# Mutations in a minibinder against a *Thioalkalivibrio* sulfatase-modifying factor enzyme-like domain-containing protein

Target sequence: MTAEAATRNVQAMEQADLLDLQQRAARKVRLDVTFRDEARSGAVTPELQVIPAGEGEIGSDASEYGHQEHESPRRYVVLERPFALGRFAVTREEWDAFAEATGWEPWDWLVWPRTPRTPIFNIKPASIQQYLEWLSEETGKRYRLPTEAEWEYACRAGTRTPFAFGEVVGCRDVHFNSLFPYEERRQRRKWYLPACFPLSRPLDVGSFQPNLWGLYDMHGNVQEFTSTPWHDDHASLPRDGVYRRDPDNEWVVVKGGSWFDPAVATRSAARRRRNIDEMDTNLGFRVLRELDD

Starting binder: MVSEKVYEEVETLVQDLFDGKIDLDEFYFKLLLILEKYDDVDDIKEIMEFAIEAILENDKKSEEQRQQIAKILEKQFKAILNYLLDEEFDF

The predicted pose of the binder on its target:
Amino acid sequence: MTAEAATRNVQAMEQADLLDLQQRAARKVRLDVTFRDEARSGAVTPELQVIPAGEGEIGSDASEYGHQEHESPRRYVVLERPFALGRFAVTREEWDAFAEATGWEPWDWLVWPRTPRTPIFNIKPASIQQYLEWLSEETGKRYRLPTEAEWEYACRAGTRTPFAFGEVVGCRDVHFNSLFPYEERRQRRKWYLPACFPLSRPLDVGSFQPNLWGLYDMHGNVQEFTSTPWHDDHASLPRDGVYRRDPDNEWVVVKGGSWFDPAVATRSAARRRRNIDEMDTNLGFRVLRELDD
Amino acid sequence: MVSEKVYEEVETLVQDLFDGKIDLDEFYFKLLLILEKYDDVDDIKEIMEFAIEAILENDKKSEEQRQQIAKILEKQFKAILNYLLDEEFDF
């Protein structure tokens, strides 16, 4: 048995080794790092990134600017199996393929400009589940929402900083509400116009740089549903990041922040509670595709 | 206090939006330029409320389009007011 058979703390690895880890994980399952599954119908499917098995901390503490109590304590999680994660949030064209195939009725009459590459929003978790079931049937693969731990692990791609990009971000790195940049409030006593043109809408996916593992828009643009039920802190977070299902808990974790949110809400550790019946103009999702041995 | 001239400026911006002379992104930015001139949160709130009312009362667009624009703007106004009042964001 080689050292490569055990999971590694990705937050203790250099960037070149993290890229090599990703490439080896893809080769082990006979996939390219970036791939798509083929749908039986020929419907467009999400582009996916192979994410290696590994270990690391999620959450934050009071030393991180923007920290919220529900992001603590920092918890070490162990993800024993590699998985594939959507390279982007699910797009309009990907959702439209599902809608056309199943007769799902759109109701969206928004005045915003949209393209096939706009992230899907204004959809409820129940509809997301229908999409994931359809996509799994069409491809013969297992698709689901990521857990919070899977999402944040992949977002960080080995970083401990507030953002995968480092200690700070600007409006050229992340699509957040430009009125509220990542800077301490005591330095900003009054409201003022931002450095970047303020937009009140999502942008097409992939408009900004990806993280090390090739995932786009993990910070900002649209908030993303996870499968993790909301807990008011990380104290009871299991080592694999998987809580037992609680049918009485109507709240789920969403991650990443959005075009509406202040920059502090787009940190890797940031999390928000949303109801299982909720939808919003700044709330979408990305898929996780399980990898079979 | 909010001046009569400011109400006229807001009405002109709403008309320009609905005439297609500016898009929603430009409208929002120009409205922020007006709000930035004020320090008093009550004055800012008054201008915000007037802008919403002006959008909803304009008969050039369908009621649905006016409601959608108002909803987008109200969401942003809430974020600005929370910041100005030093309140936690619901994010």

All structures and binding changes were predicted computationally, not measured in the laboratory.

## Round 1: Asp25Asn and Glu26Pro

In helix 2 of the starting binder, the first template, Asp25 contacted target Phe197 and Leu199 and formed a salt bridge with Arg201, while Glu26 grazed Phe197. The pair was predicted to be affinity-reducing and was discarded. The complex could not be modelled reliably. Proline lacks a backbone amide hydrogen and may have disturbed the helix.

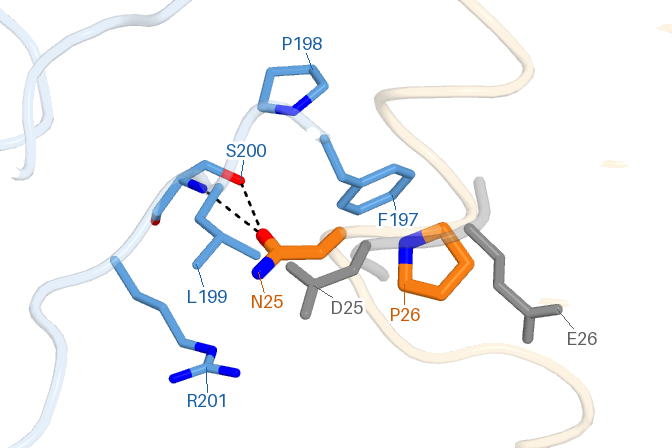
Asp25Asn and Glu26Pro (old side chains gray, new orange) beside target residues Phe197 to Arg201 (blue). Here and below, any dashes link polar atoms that lie close in one sampled model; a bond that most other predictions lack is treated as absent in the text.

## Round 2: Asp25Leu, Glu88Asp and Asp90Leu

Binder Asp25, the partner of target Arg201, was replaced along with two loop residues that had no stable contacts. All told, the variant was predicted to bind much more weakly, and the template stood. With no dependable placement of the binder, the loss could not be traced to any one mutation.

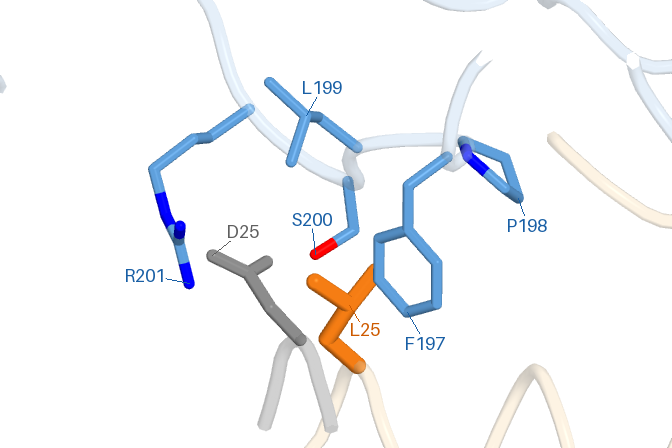
Asp25Leu beside target residues Phe197 to Arg201.

## Round 3: Leu33Phe, Glu64Asp and Asp86Asn

Binder Leu33 rested against target Leu193, while Glu64 and Asp86 only brushed Trp109 and Arg185, respectively. This binder was a comparable predicted hit to the template, which was retained. Phe33 and Asp64 made no lasting contacts, and Asn86 remained marginal. Binder Leu32 lost target Pro198, and the Glu87 backbone gained a hydrogen bond to Arg185. The replaced side chains were probably peripheral.

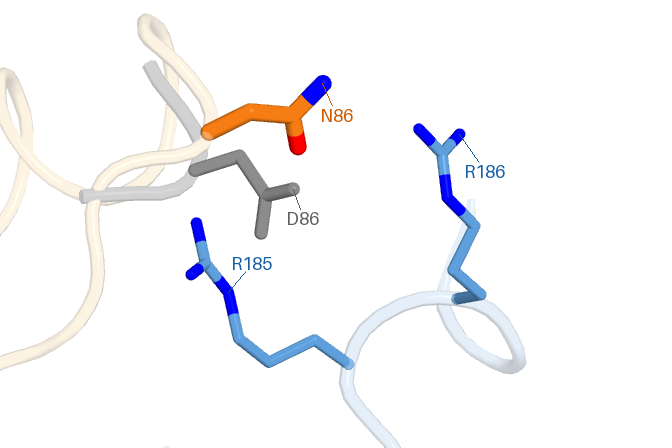
Asp86Asn near target Arg185 and Arg186.

## Round 4: Leu32Pro, Glu64Asp and Tyr83His

Binder Leu32 lay against target Leu179, Trp191 and Pro198, Tyr83 against Phe180 and Trp191, and Glu64 at the edge of Trp109. Once these mutations were made, the predicted interaction was undermined, and they were dropped. No reliable complex emerged. Asp64 had been tolerated in round 3, pointing to a proline-distorted helix, poorer hydrophobic coverage by histidine, or both.

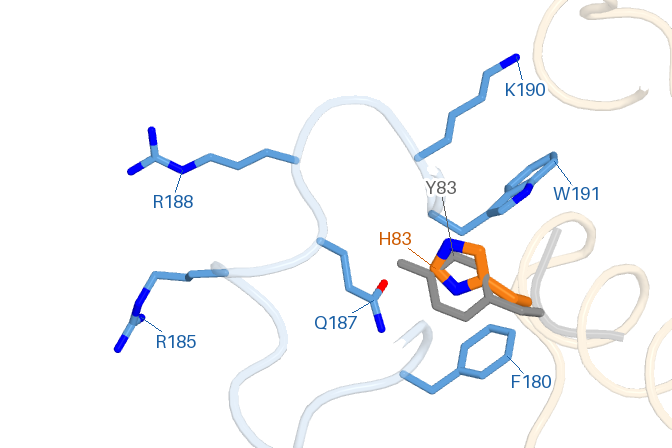
Tyr83His with target residues including Phe180, Arg185 and Trp191.

## Round 5: Glu26Lys and Tyr28Asp

Binder Glu26 skimmed target Phe197, and Tyr28 contacted Pro198. The pair was computed to be affinity-neutral and was not adopted. Lys26 had no persistent partner, whereas Asp28 hydrogen-bonded to the side chain and backbone of target Ser200. These bonds may have offset the lost ring contact, although several other hydrophobic contacts also rearranged.

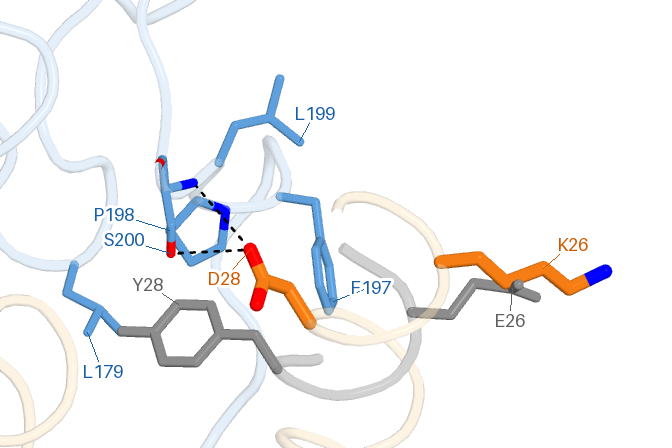
Tyr28Asp and Glu26Lys near target Leu179 and Phe197 to Ser200.

## Round 6: Phe89His and Phe91Trp

In the binder's tail, Phe89 touched target Phe180 and Pro262, and Phe91 touched Ala265. Overall, the variant was predicted to bind about as well as the template, which stayed. Neither new ring held a contact, while binder Lys75 gained a hydrogen bond to target Asn282 and Gln76 met Phe260. The original tail contacts thus seemed dispensable.

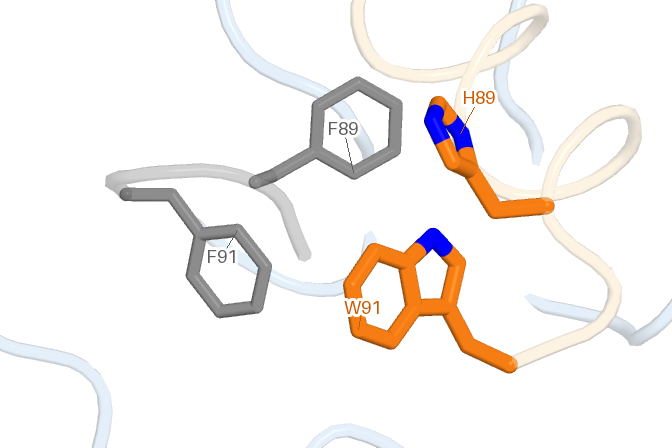
Phe91Trp and Phe89His, with the old binder overlaid on the new pose and no target residue close enough to draw.

## Round 7: Asp39Leu and Phe91Leu

Binder loop residue Asp39 formed a salt bridge with target Lys190, and Phe91 met Ala265. The resulting binder was a similar predicted hit to the template and was set aside. Neither leucine engaged the target steadily, and binder Leu35 lost target Trp191. The salt bridge apparently added little, as is common for exposed ion pairs.

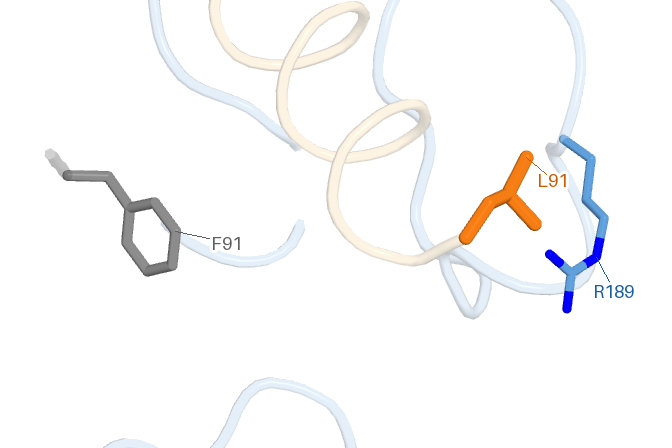
Phe91Leu near target Arg189, with the old binder overlaid on the new pose.

## Round 8: Asp39Tyr and Ile80Phe

Binder Asp39 paired with target Lys190, and Ile80 in helix 4 contacted Leu179 and Trp191. With both replaced, the modelled interaction was preserved, and the template was unchanged. Tyr39 leaned on target Lys190, and Phe80 kept the isoleucine's partners. Gains at binder Gln68 and Phe89 may have balanced losses at Phe29, Leu32 and Leu35.

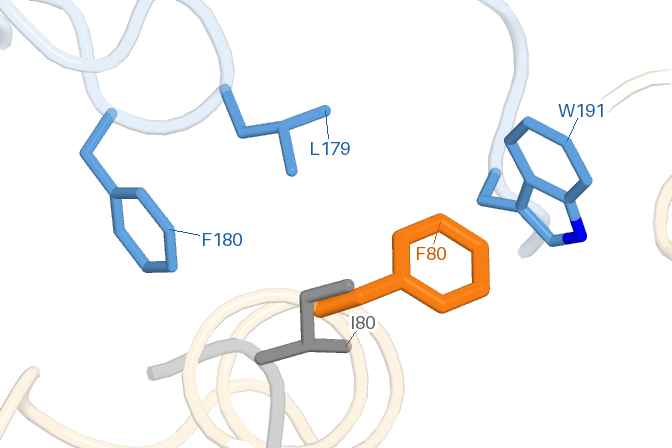
Ile80Phe against target Leu179, Phe180 and Trp191.

## Round 9: Gln68Val, Lys75Met and Gln76Tyr

In helix 4, binder Gln68 contacted target Trp109 and Leu110 and hydrogen-bonded to the Val111 backbone. Lys75 touched target Phe260 and formed a salt bridge with Asp280, while Gln76 hydrogen-bonded to Asn177 and Ser200. The set was predicted to be affinity-reducing and was rejected. The binder's placement became uncertain, plausibly because several polar anchors were replaced at once.

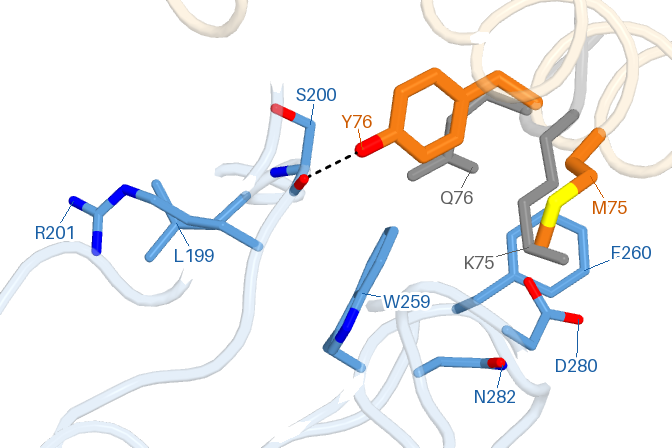
Gln76Tyr and Lys75Met with target residues including Ser200, Phe260 and Asp280.

## Round 10: Tyr28Pro and Ala79Leu

Binder Tyr28 contacted target Pro198, and Ala79 sat against Phe180 and Phe260. Taken together, the mutations were expected to weaken binding and were not kept. No trustworthy complex was obtained. Because position 28 had accepted aspartate, helix disruption by proline was a likelier cause than loss of the ring, though Leu79 could not be excluded.

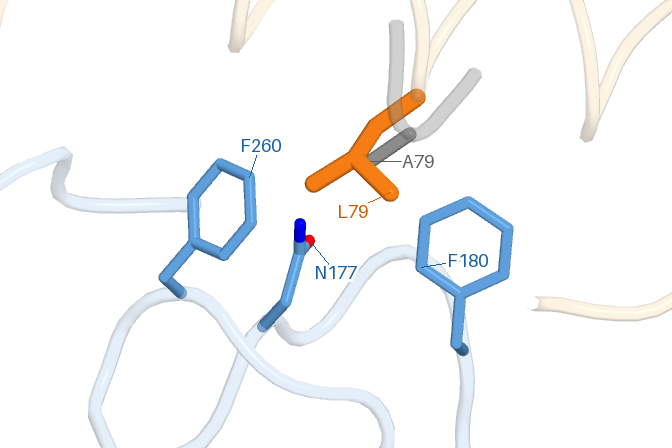
Ala79Leu beside target Asn177, Phe180 and Phe260.

## Round 11: Phe18Leu, Glu36Gln and Tyr83Trp

Binder Phe18 in helix 1 had no stable partner, Glu36 touched target Trp191, and Tyr83 touched Phe180 and Trp191. This binder was predicted to be on a par with the template, which remained. Leu18 stayed unengaged, and Gln36 kept target Trp191. Trp83 retained Phe180 but exchanged Trp191 for Arg185, with hydrogen bonds to Arg185 and the Lys190 backbone, apparently an even trade.

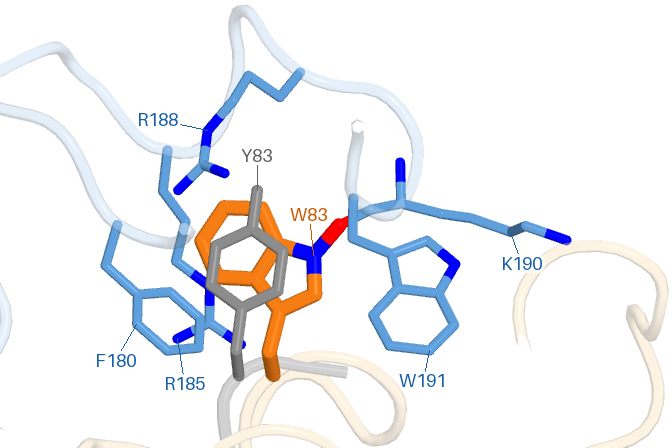
Tyr83Trp with target residues including Phe180, Arg185, Lys190 and Trp191.

## Round 12: Phe29Tyr and Glu36Ala

In helix 2, binder Phe29 lay against target Phe197 and Pro198, and Glu36 against Trp191. Once both mutations were made, the predicted interaction was greatly strengthened, and this variant became the template. Tyr29 kept both partners and reached target Pro194, while Ala36 contacted Tyr192. Binder Ile72 gained target Trp109, and Leu32 lost Pro198. The longer side chain at 29 and the small, helix-favoring alanine may have fitted this hydrophobic loop better, but neither was tested alone.

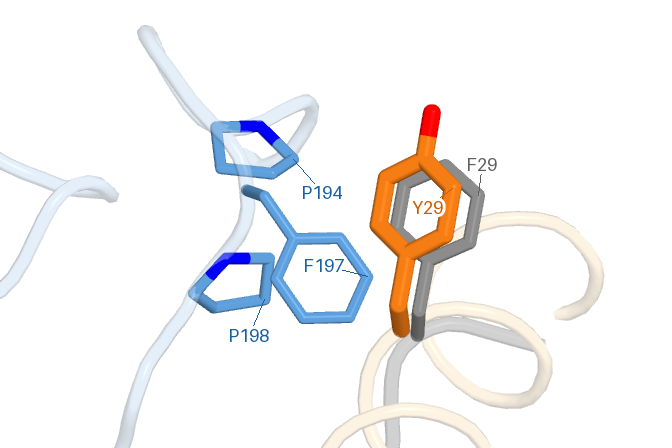
Phe29Tyr against target Pro194, Phe197 and Pro198.

## Round 13: Ala79Tyr and Phe91Tyr

In the new template, binder Ala79 contacted target Phe180 and Phe260, and Phe91 contacted Pro262, Val264 and Ala265. The pair was predicted to be affinity-enhancing and was carried forward. Tyr79 kept the alanine's partners, reached target Asp261 and Pro262, and hydrogen-bonded to Asp261. Tyr91 retained Val264 and Ala265 and hydrogen-bonded to Arg267 and the Gly66 backbone. The binder shifted, and its Asp25 exchanged the Arg201 salt bridge for a hydrogen bond to the target's Leu199 backbone. Rings bearing hydroxyls probably suited this mixed hydrophobic and polar surface, although their separate contributions were unresolved.

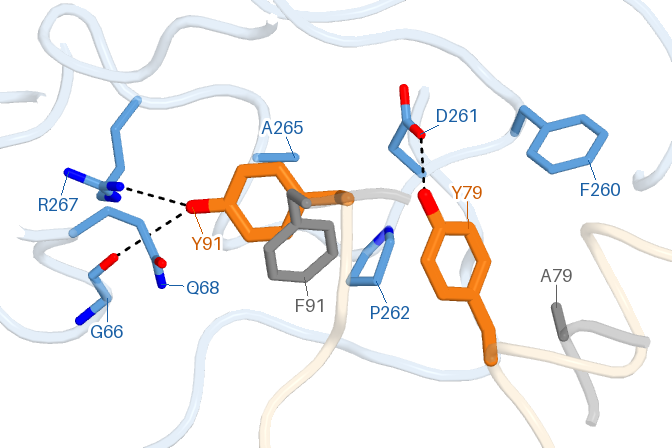
Phe91Tyr and Ala79Tyr with target residues including Gly66, Phe260, Asp261 and Arg267.

## Round 14: Asp25Ser, Leu32Val and Asp86Gly

Binder Asp25 now touched target Pro198 and Leu199 and hydrogen-bonded to the Leu199 and Ser200 backbone. Leu32 contacted Leu179, and Asp86 formed a salt bridge with Arg185. All told, the variant was predicted to bind more strongly and became the template. Ser25 kept the Ser200 bond, Val32 added target Trp191 and Tyr192, and Gly86 only grazed Arg185. Binder Tyr29 lost Phe197 but gained a hydrogen bond to the Tyr192 backbone. Smaller side chains may have let helix 2 settle more snugly, though no mutation was isolated.

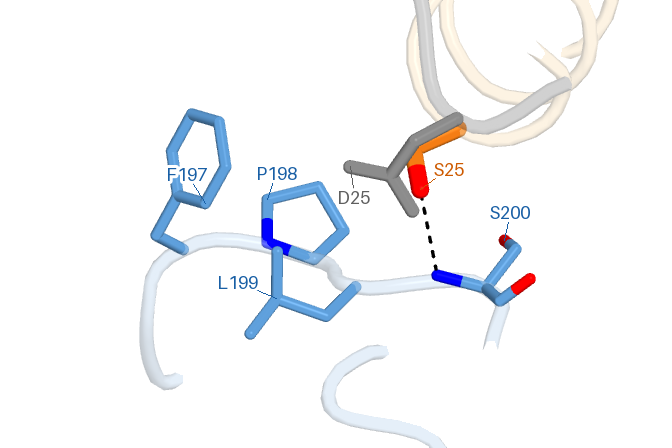
Asp25Ser beside target residues Phe197 to Ser200.

## Resulting design

The best design combined the mutations of rounds 12, 13 and 14. It was predicted to bind far more strongly than the starting binder, through a confidently modelled interface.

Final binder: MVSEKVYEEVETLVQDLFDGKIDLSEFYYKLVLILAKYDDVDDIKEIMEFAIEAILENDKKSEEQRQQIAKILEKQFKYILNYLLGEEFDY

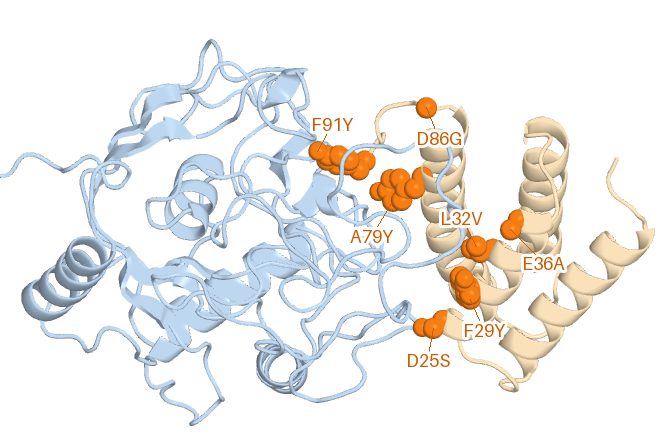
The final complex, with the target pale blue, the binder pale orange and side chains differing from the start as orange spheres.

## What the target favored

In binder helix 2, the predictions favored Tyr29 against target Pro194 and Pro198, compact Val32 and Ala36 around Trp191 and Tyr192, and a small hydrogen-bonding Ser25 beside Ser200.

In helix 4, they favored keeping polar Gln68, Lys75 and Gln76, a hydrophobic residue at 80, and a large aromatic at 83 against target Phe180. Tyrosines at 79 and 91 were favored together, offering hydrogen bonds to target Asp261 and Arg267.

The salt bridges from binder positions 25, 39 and 86 appeared expendable. The predictions argued against prolines in helix 2 and against replacing the polar anchors of helix 4 together, although both lessons came from combined mutations.